# A two-helix minibinder on photoactive yellow protein

The starting design is a 64-residue minibinder whose two helices lie against a loop-rich face of a bacterial target, photoactive yellow protein. All structures here are modelled, and all binding effects are predicted from them rather than measured.

Target sequence: MTQTVAEPDVSPGRQETNSRDLPGPFAAPDLFDWLIVAAASDLDTLPYGVIAMDLDGVVLAYNSAESKYAGLGVERVLGRNFFSNVAPCMNNFMVAHRFQTEVDLDVIIDYVLTLRMKPQKVQLRLLKRSDVSRMYLIVQRRT

Starting binder: MSYREIARIIIRIYRRLQRIQQEIEAEGDDSPEVRRIAKIIMKLQLELNRLLDEVVEAIEEEEQ

Here is the predicted structure of the unmutated complex.
């Protein structure tokens, strides 16, 4: 019965498996739930980029990993429209249009960022849920 | 012509397709003909991004 203590009988708020309070990998199935309650400082502990937006695409949070890789200070990004101002290269049918037209999103796509004419291979995770007023673009750069 | 030059050409084409998409969306025309054109543009954007992936892979292989 010891296996049930670690999974089904453990309180949802307990930290029972790992000394770090992180959601784990980029593809973690519960990443959205972690993101919606995370403080800005929590987002800076992640090794991948996080852009939090309101439903109009205005940037609410922009973590240090994305700031470093994109070469944009957070102060130049916060409060600006992401797809029309910050990253117009992603204002297309593959990314921006999906956020505009789909009510629920949790997809990972292979993508080439073309920011400043410097192509970079990434995976994007697009996160949106009909009951949440924030949506997220998650960016993992590949080696 | 180098892979880097090829990548730049593909990016320019890709950006022009994004401009066309934005113009179509700004007009708000929801006719079947315009929807068909938008669908073609979407497919082209997808294919160009996949082509860029291949070209970037070639650049990385050449520079390693």

On the binder's first helix, I11 and R15 rest on target M117, while Y14, Q18 and Q21 meet the target loop running from P88 to F93. On the second, I41, M42 and Q45 gather around target F93, and L46 touches target M94. Binder N49, L52 and D53 follow along target V112, and binder E57 and E60 pair with target K121.

Each step makes one or more swaps in the template, the best design so far, and is judged against it. Initially the template is the starting design.

## The middle of the second helix

The first step is Q45L, and the predicted verdict is weaker binding. Binder Q45 lies against target F93 and hydrogen-bonds to its backbone. Leucine offers a similar bulk but cannot make that bond, a plausible cause of the loss. The variant has no reliable placement on the target, so its own contacts are unknown.

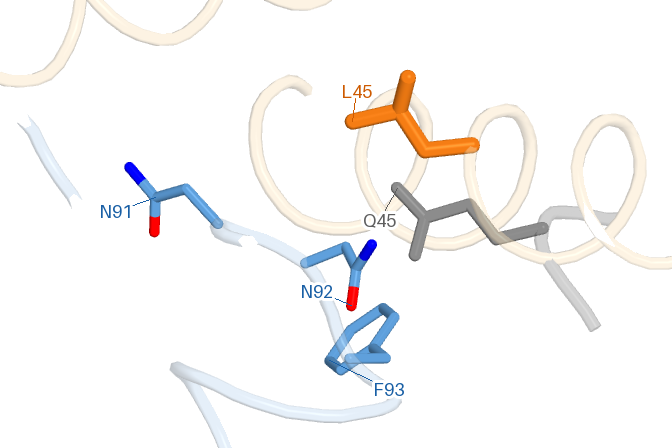
Q45L near target N91, N92 and F93, with the old side chain in gray, the new one in orange and target residues in blue. Throughout, dashed lines are the polar contacts of just the one model drawn; some don't hold up in repeat predictions, and the text doesn't count them.

The N49V variant should bind far less tightly than the template. Binder N49 nestles among target M94, Y111 and V112 and hydrogen-bonds to the V112 backbone. The model cannot settle on a pose with valine, which lacks the amide and may leave that backbone group without a partner.

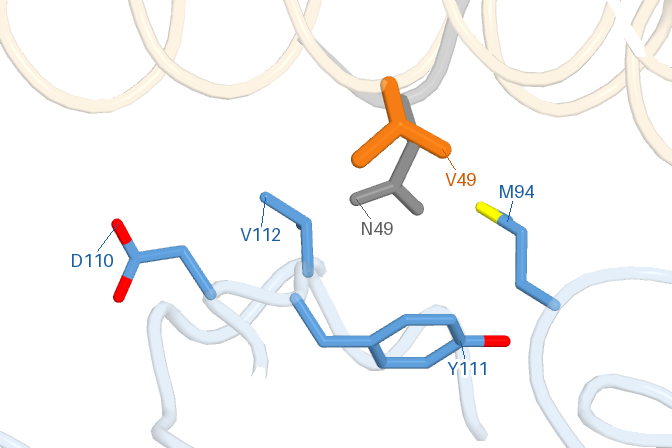
N49V laid onto the template's pose, with target M94, D110, Y111 and V112.

By the model's reckoning, L52I makes a weaker binder. Binder L52 leans on target V112, and how isoleucine would sit is uncertain. The two are equally hydrophobic, so shape may matter: isoleucine branches closer to the backbone and suits a helix somewhat less well.

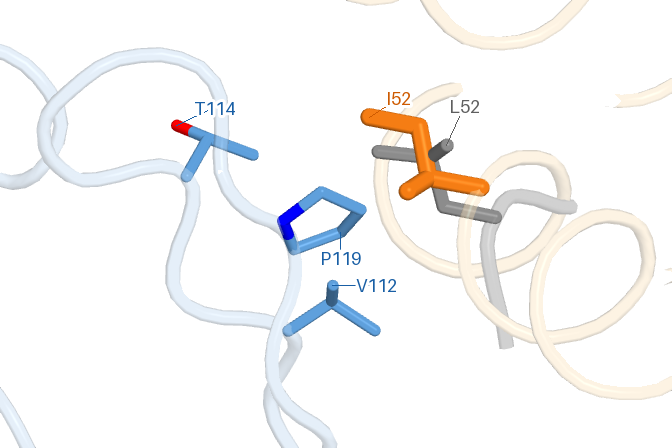
L52I beside target V112, T114 and P119.

For Q45H+N49V, the computed call is much weaker binding, with no dependable pose. The pair replaces the amides that bond to the backbone of target F93 and V112. Since N49V is very costly by itself, the result says little about histidine at position 45.

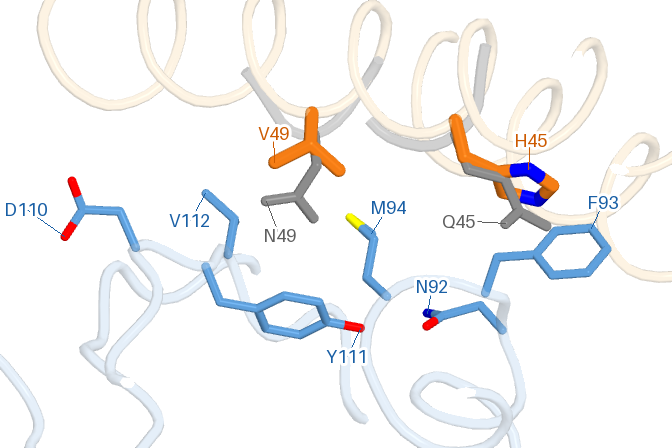
Q45H+N49V overlaid on the template's pose, with target N92, F93, M94, D110, Y111 and V112.

## Across both helices

With R15Q+E25Y+L52R+V56F, predicted binding worsens sharply. In the template, R15 bonds to the backbone of target T114, E25 bonds to target H97, L52 touches target V112, and V56 sits against target P119 and K121. The swaps alter charge and bulk along the whole interface. The resulting complex is poorly defined, and no single swap can be blamed.

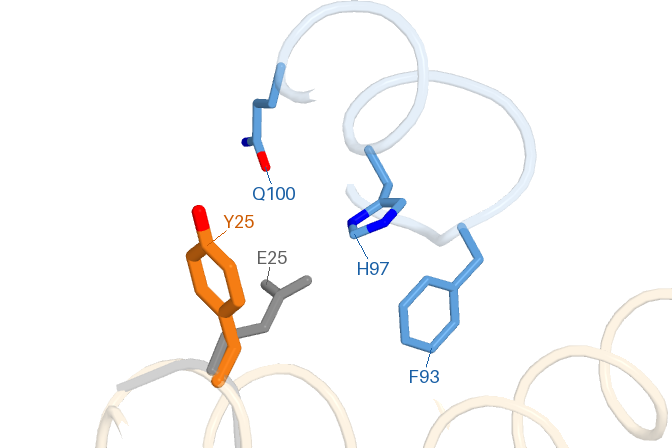
E25Y, one swap of this set, placed on the template's pose near target F93, H97 and Q100.

N49F is expected to hold the target less tightly than the template. Phenylalanine could offer more surface to target M94 and Y111, but no trustworthy pose shows it doing so. Both a small and a large hydrophobic residue fall short here, which points to the asparagine's bond with the target V112 backbone as the missing feature.

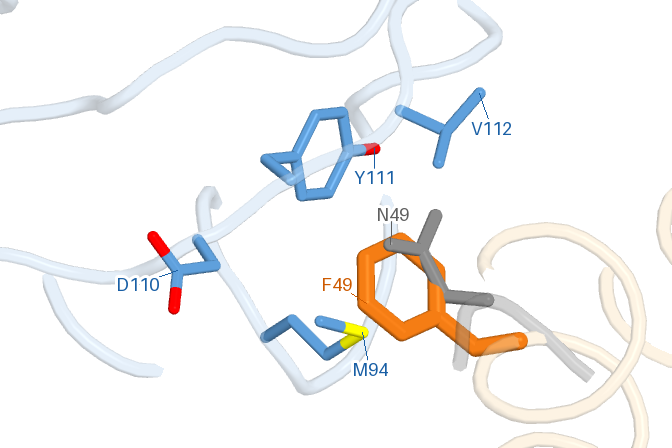
N49F among target M94, D110, Y111 and V112.

The model rates E57K a weaker binder. Binder E57 forms a salt bridge with target K121, and lysine turns that pairing into like charges. Repulsion is a reasonable inference, although the variant's position on the target is unresolved.

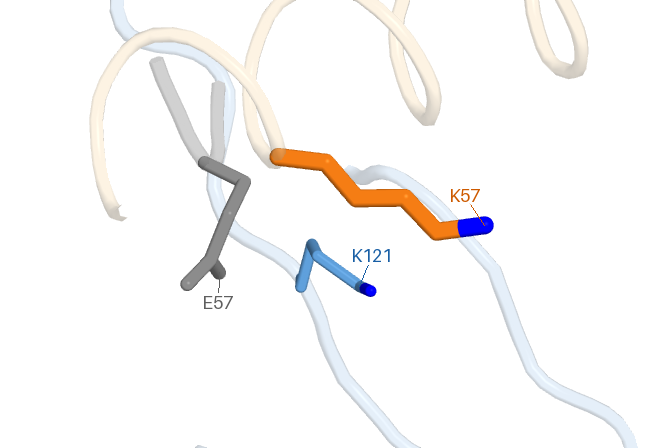
E57K next to target K121.

The call on R12A+Q21R+A38K+E57I is again a predicted weakening. Binder R12 and A38 only graze target M117 and F93, respectively. More is at stake in Q21, which bonds to the target F93 backbone, and in E57, whose charge is removed. With no secure pose, the cost cannot be divided among the swaps, and the template remains the starting design.

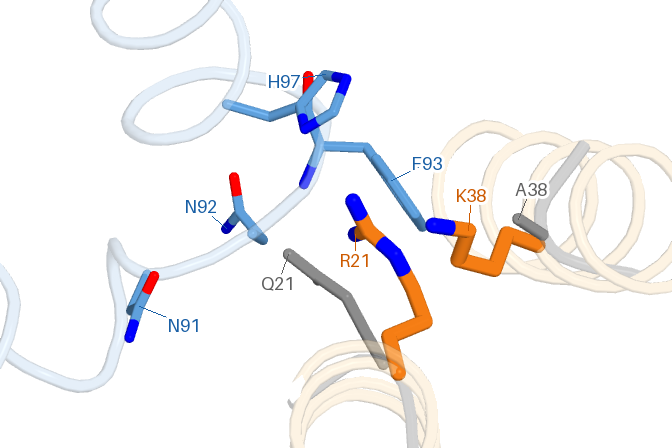
Q21R and A38K superimposed on the template's pose, with target N91, N92, F93 and H97.

## Side chains facing target M94, C89 and V112

For L46F, the modelled verdict is improved binding. Both leucine and phenylalanine press against target M94. Methionine's flexible, sulfur-containing side chain accommodates many hydrophobic partners, and the ring may cover it better, though the unchanged contact does not establish why. L46F enters the template.

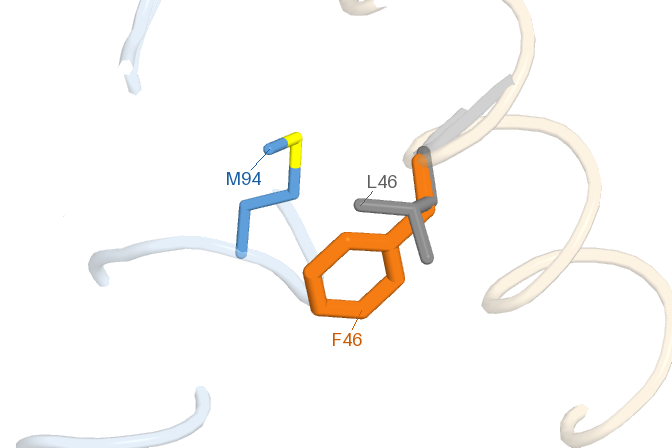
L46F against target M94.

The Q18I variant should bind more tightly than this new template. Binder Q18 touches target C89 and N92 and hydrogen-bonds to the backbone of target P88. Isoleucine gives up the bond and keeps the packing. Apparently a compact nonpolar surface is worth more here than a hydrogen bond that water could also supply. Q18I is carried forward.

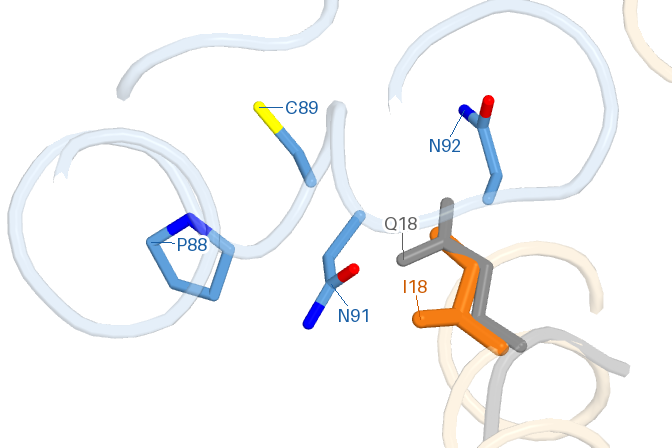
Q18I beside target P88, C89, N91 and N92.

By the model's estimate, L52E is a far weaker binder, and it finds no convincing pose. A carboxylate replaces the leucine that lies on target V112, and shielding a charge from water beside a nonpolar group is costly. Taken with L52I, this suggests that the site is sensitive to both polarity and shape.

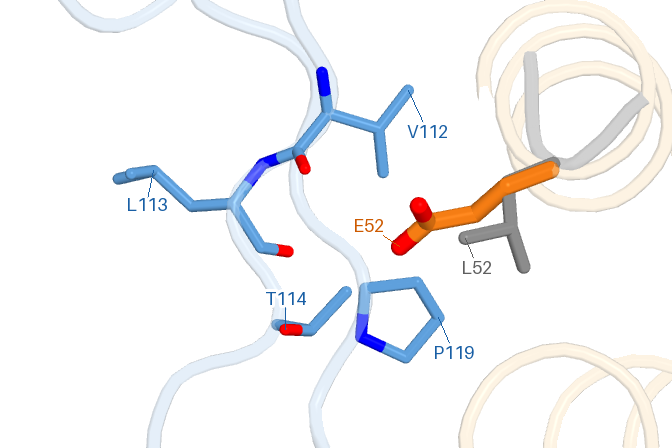
L52E set onto the template's pose, with target V112, L113, T114 and P119.

## The outer ends of the helices

E61K draws a prediction of essentially unchanged binding, and it is not adopted. Neither glutamate nor lysine at binder position 61 keeps a steady contact with the target. The reversal that is costly at position 57 seems harmless about a turn away, where there is no salt bridge to break.

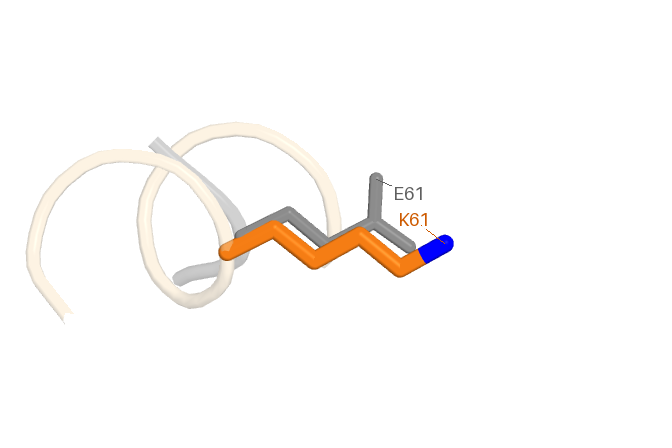
E61K, with no target residue close enough to be drawn.

The predicted verdict on A7F is much worse binding. Binder A7 just brushes target P119, whereas phenylalanine packs against it. Meanwhile binder I11 loses P119, R15 loses its bond to the target T114 backbone, and Q22 loses its bond to the target N91 backbone. The ring may be wedging the first helix out of place. Binder D53 and E60 gain contacts on the second helix, but these evidently do not compensate.

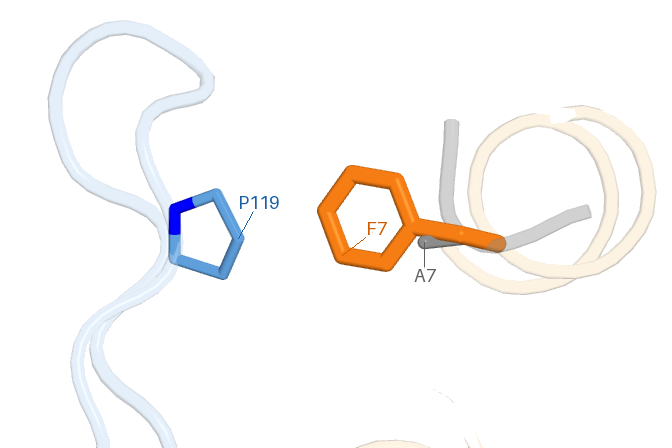
A7F against target P119.

## Around target N91 and F93

Q22H+M42E is expected to bind more tightly than the template. Histidine keeps the bond that Q22 makes to the target N91 backbone and trades a further hydrogen bond to N91 for packing. Binder E42 lies against target F93 as methionine does, presumably through the nonpolar part of its side chain.

Farther along, binder D53 switches its salt bridge from target K121 to R142 and touches V112, while binder E60 pairs with K121. Similar gains accompany A7F, so they are a doubtful explanation. Neither swap is tested alone, and both join the template.

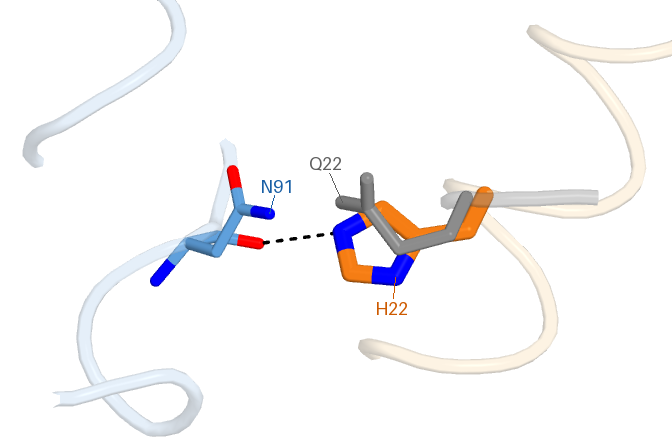
Q22H beside target N91.

In the model, A38L binds about as well as the template. Leucine rests on target F93, which alanine scarcely reaches, and binder Y14 gains contact with target T114. However, binder Q21 loses its bond to the F93 backbone, D53 leaves target V112, and the salt bridges rearrange. Gains and losses may cancel, and the template stays as it is.

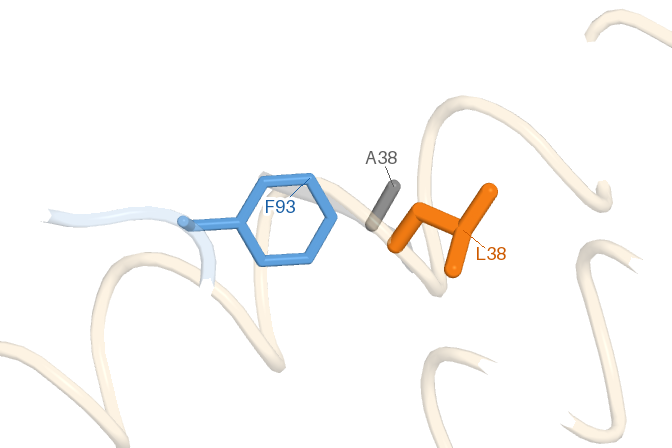
A38L against target F93.

For Q21E+A38F, the computed call is weakened binding. Binder F38 packs against target F93, and Y14 again reaches target T114. Binder E21 still touches F93 but loses glutamine's backbone bond and its contact with target N92. A charge may be unwelcome here, or the ring too bulky. The lost bond is unlikely to be the whole cause, since A38L loses it without a net penalty.

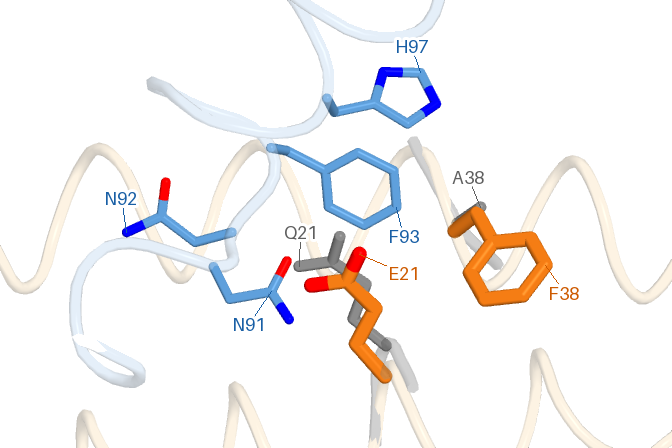
Q21E+A38F near target N91, N92, F93 and H97.

With E25Q, predicted binding holds steady, and the swap is set aside. Although binder E25 bonds to target H97 in the starting design, in the present template it only skims F93 and H97. Glutamine does the same, so the charge appears to contribute little.

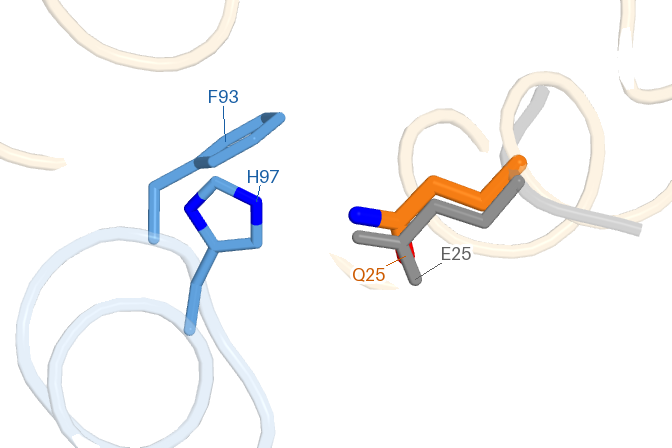
E25Q near target F93 and H97.

The Y14Q+E25Q+A38L+F46I variant should bind more tightly than the template. Binder Y14 hydrogen-bonds to target N92 and Y111, while Q14 drops those bonds and lightly touches target T114. Binder Q25 stays peripheral, L38 covers target F93, and I46 packs on target M94, which F46 hardly reaches in this template. Elsewhere, binder Q45 gains contact with target N92, Q21 loses its backbone bond, and H22 stops packing on target N91.

E25Q and A38L are each neutral alone, which hints at a role for Y14Q, F46I or the combination, but the source of the gain is not isolated. All four swaps are kept.

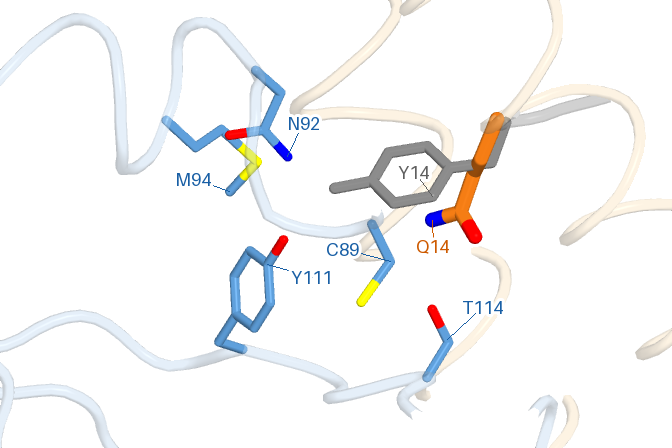
Y14Q with target C89, N92, M94, Y111 and T114.

## The assembled interface

The best design carries Y14Q+Q18I+Q22H+E25Q+A38L+M42E+L46I relative to the start. It is predicted to bind far better than the starting design, and its interface is modelled with confidence.

Final binder: MSYREIARIIIRIQRRLIRIQHEIQAEGDDSPEVRRILKIIEKLQIELNRLLDEVVEAIEEEEQ

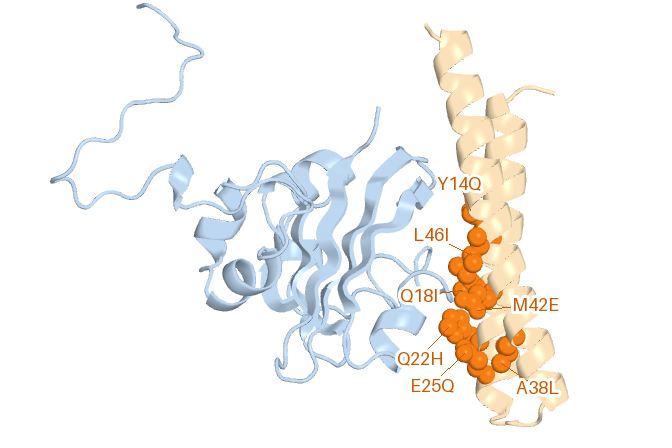
The whole final complex, with the target in pale blue, the binder in pale orange and side chains that differ from the start as orange spheres.

## What the target asks of a binder

The predictions favor amides at binder positions 45 and 49, where glutamine and asparagine bond to the backbone of target F93 and V112 while packing against their surroundings. Nearby, they favor leucine at 52 on target V112, and a sizeable hydrophobic residue at 46 on target M94. At 18, facing target C89 and N92, isoleucine is preferred to glutamine, so hydrogen bonds are not all equally worth keeping.

In the best model, binder Q21, L38, I41 and E42 join Q45 around target F93, and H22 bonds to the target N91 backbone. Binder R8, I11 and R15 cover target M117, and V56 lies on target P119 and K121. The acids D53, E57 and E60 answer target R142 and K121, with the clearest evidence for keeping the charge at 57. Binder positions 25 and 61 tolerate the single swaps tried.

The predictions argue against hydrophobic replacements at 45 and 49, glutamate or even isoleucine at 52, lysine at 57 and a bulky ring at 7. Added packing appears useful only where it leaves the rest of the interface well seated.